Researcher: The target is a DUF2384 domain-containing protein from Pseudomonadota, possibly just one domain of it, and the binder is a nanobody.

Target sequence: MAGQLQDVSIPHDVQERTALVTFIKIAEAWGLTTDQQIVLLGAPARSTFFKWKKEGGAIPSDTLERISHVFSIYKCLNILFPDPQRADQWIKRENKYWHGRSALDHMMKGRMADLIDVRRYLDAQRGG

Starting nanobody: QVQLVESGGGSVQAGGSLRLSCAASGRSIFAYNMAWFRQAPGKERENVAVIAWDGTSTYYAESVKGRFTISRDNAKNTVYLQMNSLKPEDTAVYYCAATLGDGSDLTSPSKYNYWGQGTQVTVSS

Here is the predicted structure of the unmutated complex.
């Protein structure tokens, strides 16, 4: 294969600077409350969350990993659902796989594994 | 659905500059890898430049490296190609393209799901 991106992995310092902005854009698209956003990020103190939004700063590696899963979920949804409204609404829709709860409800349990479960579910829907 | 519209093409003398714009609509492009391709008469469409979704990684074809700069402004939902030191061999229709795909083959046209209609760039000697 010819003509690959140099340094296709995201550098850590740039990842930290852009990660929260990207997460916030996804949260806005999904219509998430502040409390839901905090749970997804690993339950930082509210003051820490708002400081990150206002000023940026060092973001824990656990939180960066959570953001990467959320980003992957967002991308998978936009591949699966060409209609942006359907893609953005899916996270809140009832799902038989979670016994009538939404994927968002599942992720609100707060563990990294809960985010990974949703990512795996969506990857399986793409057929790999 | 992402719709892409290129602008800024035109005629210029060799050594001149042009700035192409690619305005996206229908969806914010913050998660999309973006690229410029070009196609001269009788030739295959070829990659000119790629910019990652977060703006941190770029690729340039060897024929344009040092002369062209790709950039993005996610707030304006727009991607740019600054073309300096233009040569007659840069004459082509320039296309903007977008993908959610990742990986090592982002210079391939087959990786891109959304394309603009193109804008003509003509460089005379």
């Amino acid at each position: 294969m010819a003509g690959q991106l140099q340094d296709v992995s995201i550098p850590h310092d740039v990842q930290e600077r852009t990660a929260l902005v990207t997460f916030i854009k996804i949260a806005e698209a999904w219509g998430l409350t502040t409390d839901q956003q905090i749970v997804l990020l690993g339950a930082p103190a509210r003051s820490t969350f708002f400081k990150w939004k206002k000023e940026g700063g060092a973001i824990p590696s656990d939180t960066l990993e959570r953001i990467s899963h959320v980003f992957s979920i967002y991308k998978c949804l936009n591949i699966l659902f060409p209609d942006p409204q359907r893609a953005d609404q899916w996270i809140k829709r009832e799902n038989k796989y979670w016994h009538g709860r939404s994927a968002l409800d599942h992720m609100m349990k707060g563990r990294m594994a809960d985010l990974i479960d949703v990512r795996r579910y969506l990857d399986a829907q793409r057929g790999g | 659905q992402v719709q892409l519209v290129e602008s800024g093409g035109g005629s210029v003398q060799a050594g001149g500059s042009l700035r192409l714009s690619c305005a996206a609509s229908g969806r914010s492009i913050f998660a999309y890898n973006m690229a410029w391709f070009r196609q001269a008469p009788g030739k295959e469409r070829e990659n000119v430049a790629v910019i990652a979704w977060d703006g941190t990684s770029t690729y340039y074809a060897e024929s344009v490296k040092g002369r062209f700069t790709i950039s993005r402004d996610n707030a304006k939902n727009t991607v740019y190609l600054q073309m300096n030191s233009l040569k007659p061999e840069d004459t082509a229709v320039y296309y903007c393209a977008a993908t959610l795909g990742d990986g090592s083959d982002l210079t391939s046209p087959s990786k891109y799901n959304y394309w603009g209609q193109g804008t003509q760039v003509t460089v005379s000697s």

Where is the site?

Modeller: It spans the target's N-terminal loop and a helical surface that includes Thr22, Ile26, Phe71 and Tyr74. The nanobody's CDR1 lies on the helices, CDR2 and CDR3 touch both regions, and numbering is sequential along each chain. Every structure and binding outcome here comes from prediction, with nothing measured.

Researcher: Each variant is compared with the working design, the best so far. What happens with Ser57Arg in CDR2 and Ser104Tyr in CDR3?

Modeller: The pair is predicted to improve binding and becomes the working design. Both serines only graze the target's N-terminal loop, whereas Arg57 packs against target Leu5, Gln6 and Asp7, and Tyr104 against target Gln4. Longer side chains probably bridge the gap, though neither can be credited separately.

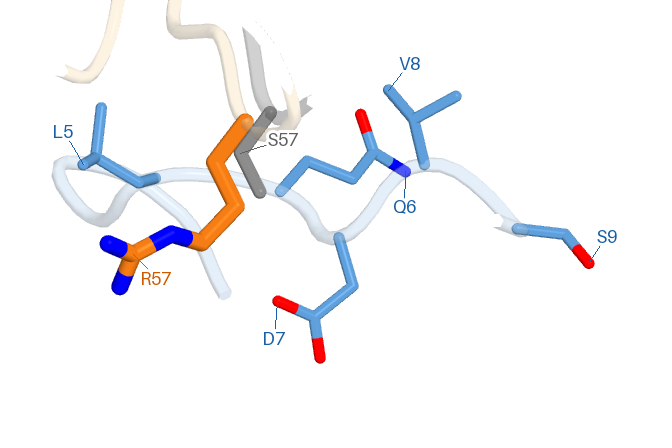
Ser57Arg beside target Leu5 to Ser9, with the old side chain gray, the new one orange and target residues blue. Throughout, dashed lines are the polar contacts of just the one model drawn; the description keeps to bonds found in a majority of the models.

Researcher: And Arg27Trp in CDR1, with Tyr104Leu?

Modeller: That variant is inferior by the score. Arg27 hydrogen-bonds to target Tyr74 and Asn78 and forms a salt bridge with target Asp88; uncharged tryptophan keeps only the packing on target Pro84. Leu104 also makes scant contact with target Gln4, so either loss could matter.

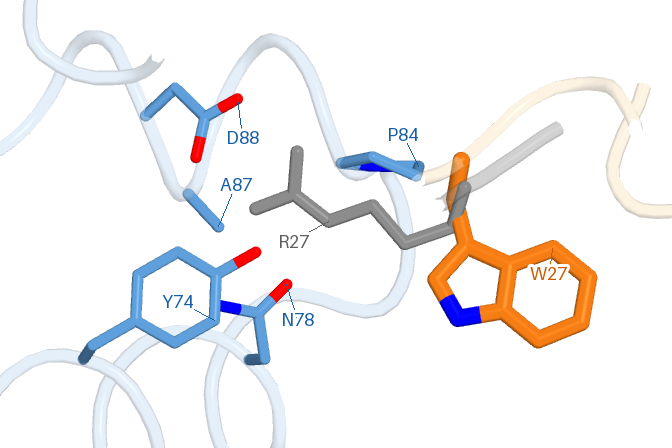
Arg27Trp with target Tyr74, Asn78, Pro84, Ala87 and Asp88.

Researcher: What does Asp54Glu do in CDR2?

Modeller: It is predicted to improve binding and is kept. Either acid just brushes target Thr18, which neighbouring Trp53 now packs against. Meanwhile, binder Thr56 loses a backbone hydrogen bond to target Val8, and Arg57 leaves target Gln6 and Asp7. These contacts don't clearly explain the gain.

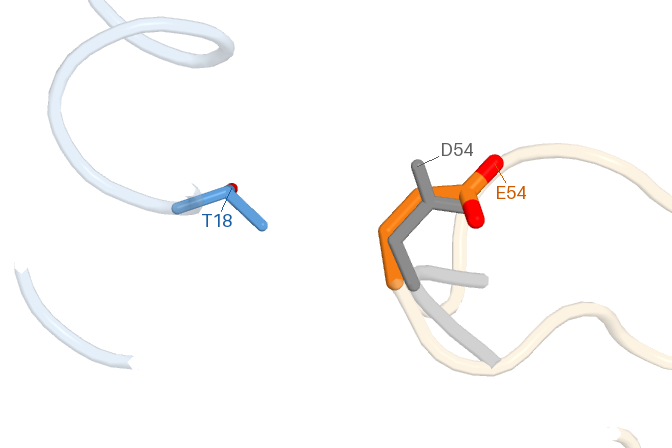
Asp54Glu next to target Thr18.

Researcher: How about Ala31Pro in CDR1 and Thr56Val in CDR2?

Modeller: Together they are predicted to impair binding. Pro31 sits on target Phe71 and Tyr74 as alanine does, and Val56 keeps threonine's contact with target Ile10. Proline restricts the backbone and might strain the loop, but the contacts show no obvious cause.

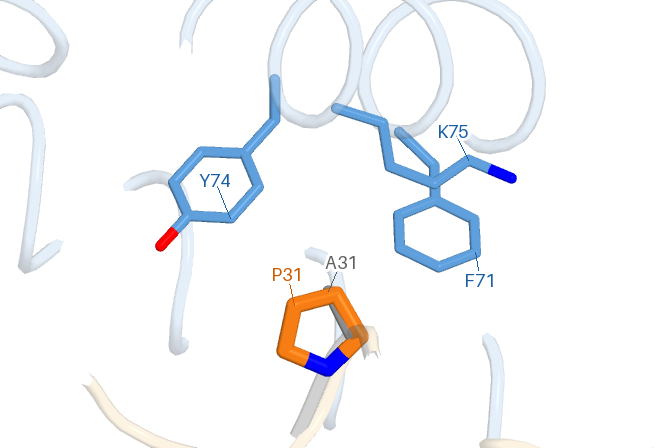
Ala31Pro with target Phe71, Tyr74 and Lys75.

Researcher: Suppose Thr56Val comes with Tyr59Asn, also in CDR2.

Modeller: This combination is superior by the score, and both mutations carry forward. Tyr59 lies against target Gly3 and Leu5, while the smaller Asn59 meets target Gln4. Val56 stays on target Ile10, now joined by binder Glu54. Swapping a hydroxyl for a methyl plausibly suits that nonpolar neighbour, but valine's own contribution is unresolved.

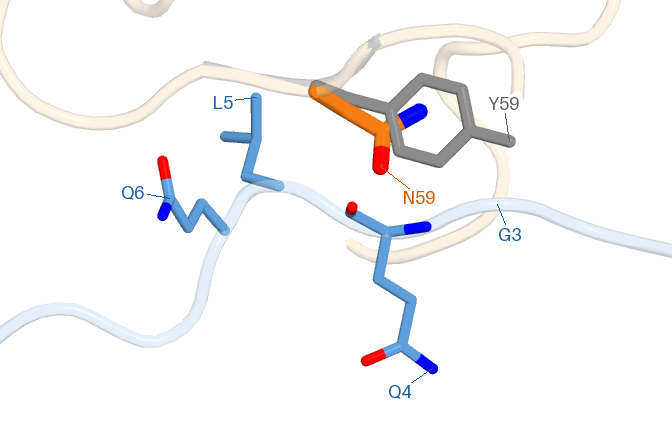
Tyr59Asn alongside target Gly3, Gln4, Leu5 and Gln6.

Researcher: What about Ala31Gln alone?

Modeller: It is predicted to impair binding severely, and the complex can no longer be modelled reliably. Ala31 tucks against the rings of target Phe71 and Tyr74, so I infer that a long polar side chain fits poorly there.

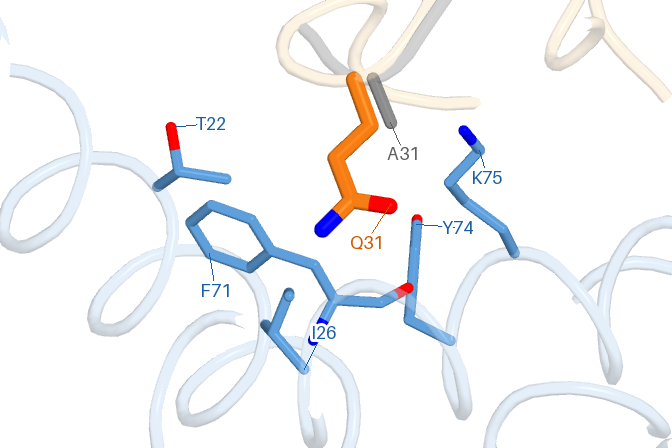
Ala31Gln among target Thr22, Ile26, Phe71, Tyr74 and Lys75.

Researcher: In CDR2, what do Arg57Val and Thr58Leu give?

Modeller: A variant far inferior by the score. Val57 loses arginine's packing on target Leu5. Leu58 touches target Val8 but gives up threonine's hydrogen bonds to target Gln6, including one between backbones. The nanobody shifts, and its Val50, Asn59 and Thr107 lose contact with the N-terminal loop, suggesting that the original pair helps hold that loop in register.

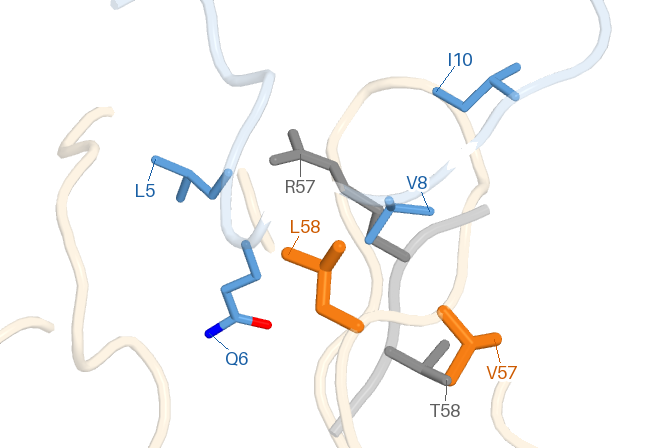
Thr58Leu and Arg57Val with target Leu5, Gln6, Val8 and Ile10.

Researcher: Take Phe30Ile and Ala31Lys in CDR1, plus Asp102Asn in CDR3.

Modeller: These are predicted to impair binding greatly, leaving no dependable placement. The variant removes a ring that packs on target Thr22, Lys25, Ile26 and Tyr74, puts a long charged chain in alanine's spot, and neutralises the acid paired with target Lys75. Any of these could be responsible.

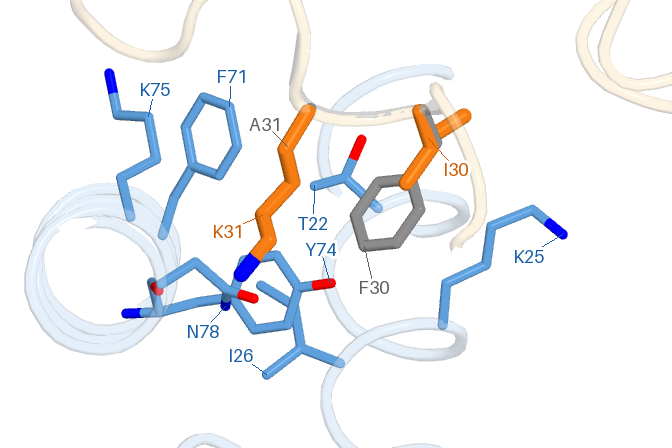
Ala31Lys and Phe30Ile laid onto the earlier design's pose, with target Thr22, Lys25, Ile26, Phe71, Tyr74, Lys75 and Asn78.

Researcher: How does Phe30Asp fare with Ala31Pro?

Modeller: By the score it is much inferior. Of phenylalanine's partners, Asp30 retains only target Lys25, while Pro31 touches the same target Phe71 and Tyr74 as alanine. An acid may suit the lysine, but the lost nonpolar packing seems to go unreplaced.

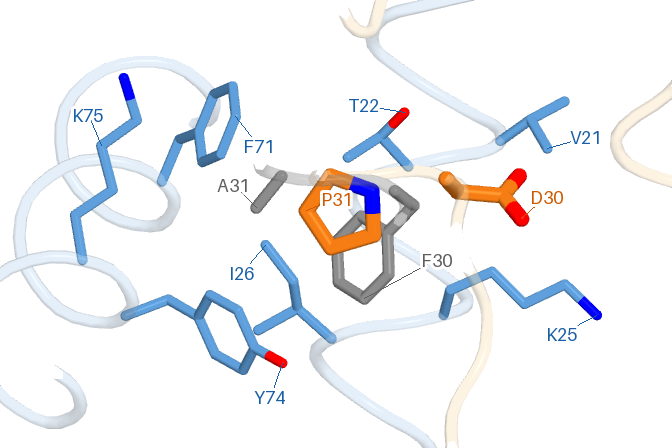
Phe30Asp and Ala31Pro with target Val21, Thr22, Lys25, Ile26, Phe71, Tyr74 and Lys75.

Researcher: And Phe30Asp by itself?

Modeller: That is predicted to impair binding heavily, and the nanobody's position becomes uncertain. This isolates position 30: in the present loop, a small charged group apparently cannot replace the ring against target Ile26 and Tyr74.

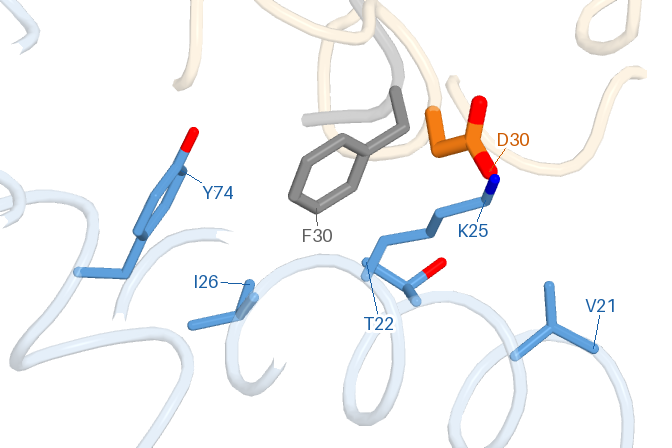
Phe30Asp near target Val21, Thr22, Lys25, Ile26 and Tyr74.

Researcher: What if Phe30Asp is paired with Lys111Arg in CDR3?

Modeller: The result is again far inferior by the score, without a trustworthy pose. Binder Lys111 has no persistent target contact, and exchanging it for another positive residue evidently doesn't offset losing phenylalanine.

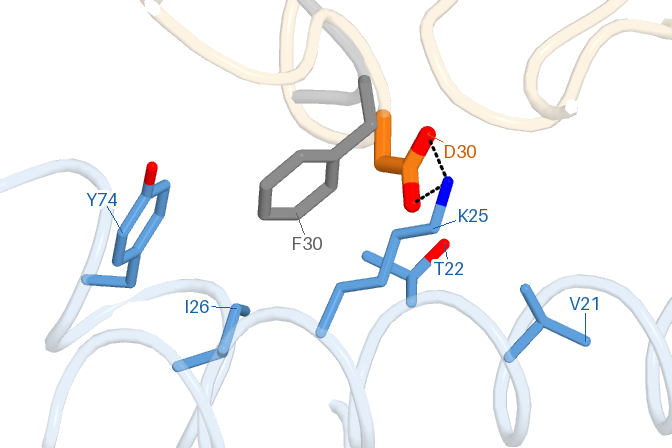
Phe30Asp and the surrounding target Val21, Thr22, Lys25, Ile26 and Tyr74.

Researcher: Consider Gly26Met and Phe30Ile in CDR1, with Leu100Thr in CDR3.

Modeller: The set is predicted to impair binding sharply, and no convincing complex emerges. Binder Gly26 only skims target Pro84, but Phe30 lies across the helices and Leu100 packs on target Lys75, Asn78 and Ile79. Shrinking both may remove too much packing, although losing glycine's flexibility could also contribute.

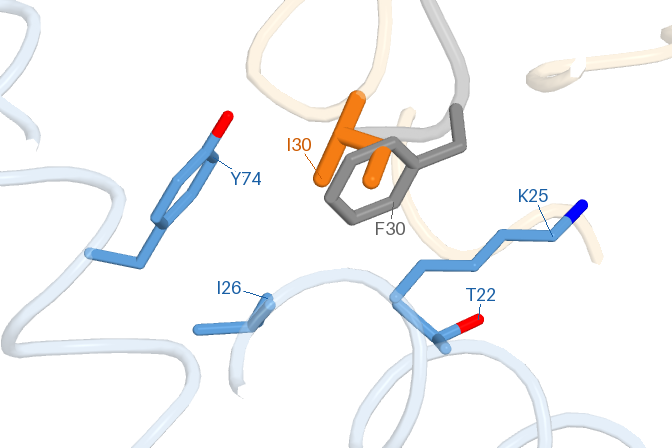
Phe30Ile with target Thr22, Lys25, Ile26 and Tyr74.

Researcher: What comes of Phe30Val with Val56Asn?

Modeller: They are substantially inferior by the score. Val30 still touches target Thr22, Lys25 and Tyr74 but falls short of target Ile26. Asn56 stays on target Ile10 and gains a backbone hydrogen bond to target Val8, while binder Trp53 loses target Thr18. Thinner packing is a plausible cause, though it can't be pinned on either mutation.

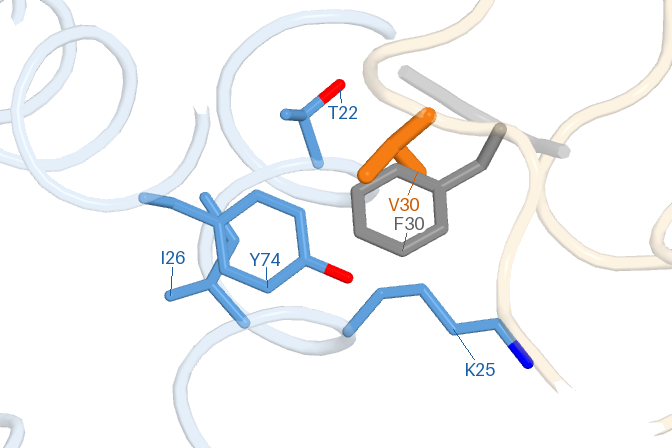
Phe30Val facing target Thr22, Lys25, Ile26 and Tyr74.

Researcher: And Thr107Ile with Tyr114Phe, both in CDR3?

Modeller: Predicted binding is essentially unchanged, so the working design stays. Ile107 rests on target Gly3 just as threonine does, and neither ring at binder position 114 makes lasting contact. Both hydroxyls appear dispensable here.

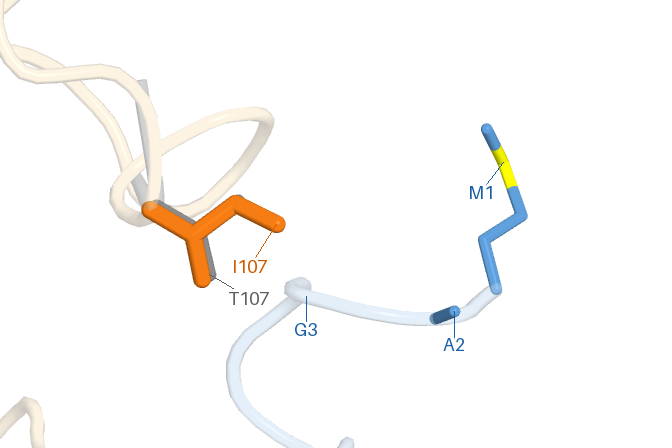
Thr107Ile beside target Met1, Ala2 and Gly3.

Researcher: What about Arg27Trp and Tyr32Asn in CDR1, with Val56Leu?

Modeller: That variant is predicted to impair binding markedly and cannot be placed with confidence. It removes arginine's hydrogen bonds and its salt bridge to target Asp88, shrinks a tyrosine that grazes target Asn78, and enlarges the side chain against target Ile10. Arginine's loss is a reasonable suspect, but it isn't isolated.

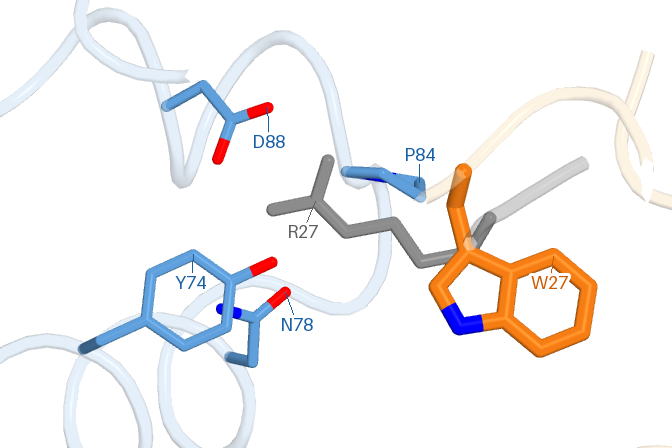
Arg27Trp among target Tyr74, Asn78, Pro84 and Asp88.

Researcher: How does Ala31Pro do on its own?

Modeller: It is inferior by the score. Proline keeps alanine's contacts with target Phe71 and Tyr74, so they don't explain the decline. In this loop it may constrain the backbone without reaching anything new.

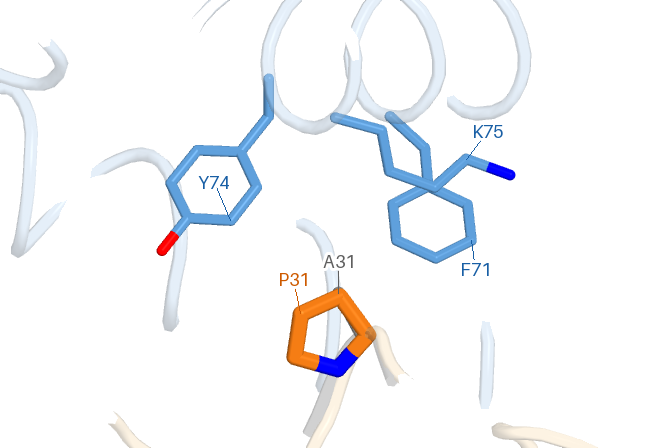
Ala31Pro against target Phe71, Tyr74 and Lys75.

Researcher: What happens with Phe30Asp, Ala31Pro and Tyr32Trp together?

Modeller: The trio is predicted to improve binding and becomes the working design. Where Tyr32 only brushes target Asn78, Trp32 hydrogen-bonds to target Tyr74, which loses its bond to binder Arg27. Pro31 adds target Thr22 and Ile26 to Phe71 and Tyr74, covering surface that phenylalanine vacates, and Asp30 lies against target Thr22 and Lys25.

Without Tyr32Trp the same pair is far inferior, so tryptophan makes the difference in this setting, perhaps by seating the loop so that proline takes over the packing. Its effect alone is unknown.

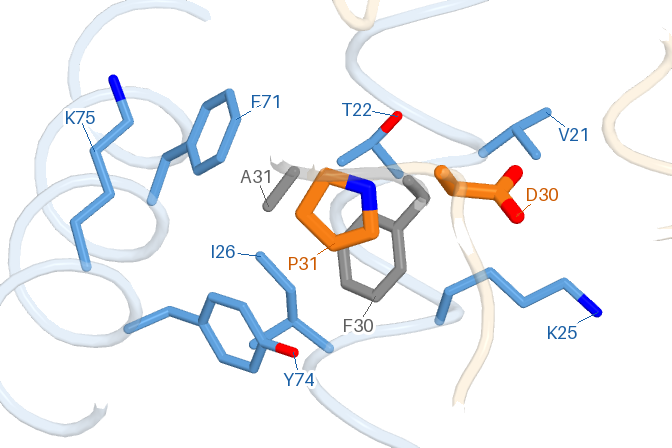
Ala31Pro and Phe30Asp amid target Val21, Thr22, Lys25, Ile26, Phe71, Tyr74 and Lys75.

Researcher: And Arg27Tyr with Pro31Asn?

Modeller: They are predicted to impair binding by a wide margin. The nanobody adopts a different pose, with Tyr27 making no stable contact and arginine's links to target Asn78, Pro84 and Asp88 gone. Asn31 leaves proline's nonpolar patch, touching target Val21 and hydrogen-bonding to target Thr22. Probably both anchors matter, though their effects are entangled.

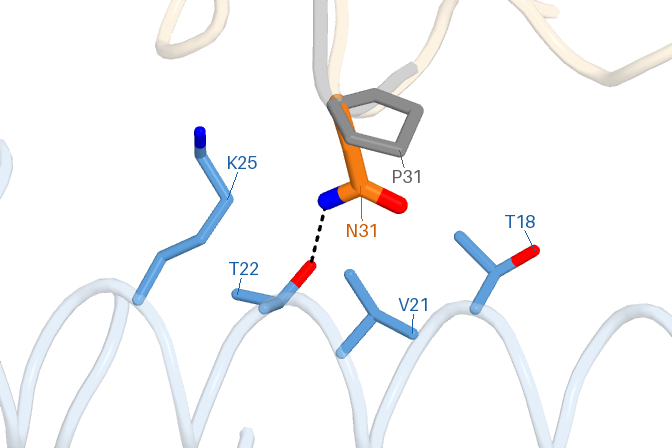
Pro31Asn with target Thr18, Val21, Thr22 and Lys25, the old binder laid onto the new pose.

Researcher: Which design is best overall?

Modeller: The one carrying Phe30Asp, Ala31Pro, Tyr32Trp, Asp54Glu, Thr56Val, Ser57Arg, Tyr59Asn and Ser104Tyr. It is far superior to the start by the score, with a confidently predicted interface.

Final nanobody: QVQLVESGGGSVQAGGSLRLSCAASGRSIDPWNMAWFRQAPGKERENVAVIAWEGVRTNYAESVKGRFTISRDNAKNTVYLQMNSLKPEDTAVYYCAATLGDGYDLTSPSKYNYWGQGTQVTVSS

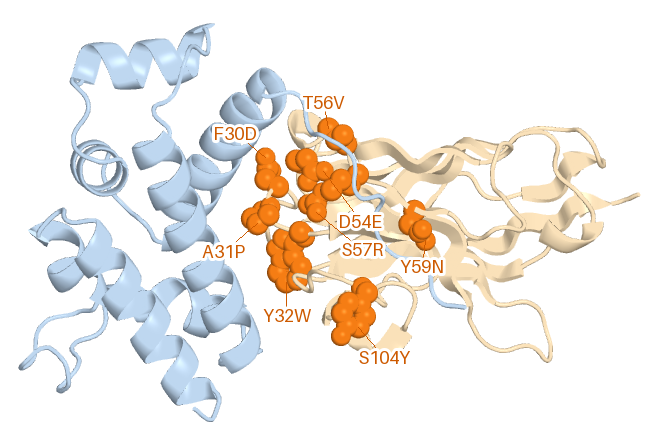
The whole final complex, with the target pale blue, the binder pale orange and side chains that differ from the start as orange spheres.

Researcher: So what does this target want from a binder?

Modeller: The predictions favor compact, nonpolar packing over target Ile26, Phe71 and Tyr74. Binder Phe30 with Ala31 supplies it, and Asp30, Pro31 and Trp32 do better as a set. Around that patch, the best design has Arg27 pairing with target Asp88, Asp102 pairing with target Lys75, and the hydrophobic Trp53 and Leu100 on the helices.

Along the target's N-terminal loop, they favor long side chains at binder positions 57 and 104, Thr58 with its backbone bond to target Gln6, and the combination of Glu54, Val56 and Asn59. Binder positions 107 and 114 seem more forgiving.

They argue against polar or charged side chains at binder position 31, aromatic replacements for Arg27, and changing Arg57 and Thr58 together to aliphatic residues, though much of that evidence comes from combined mutations. Above all, they disfavor shrinking Phe30 unless its neighbours take over the surface it covers.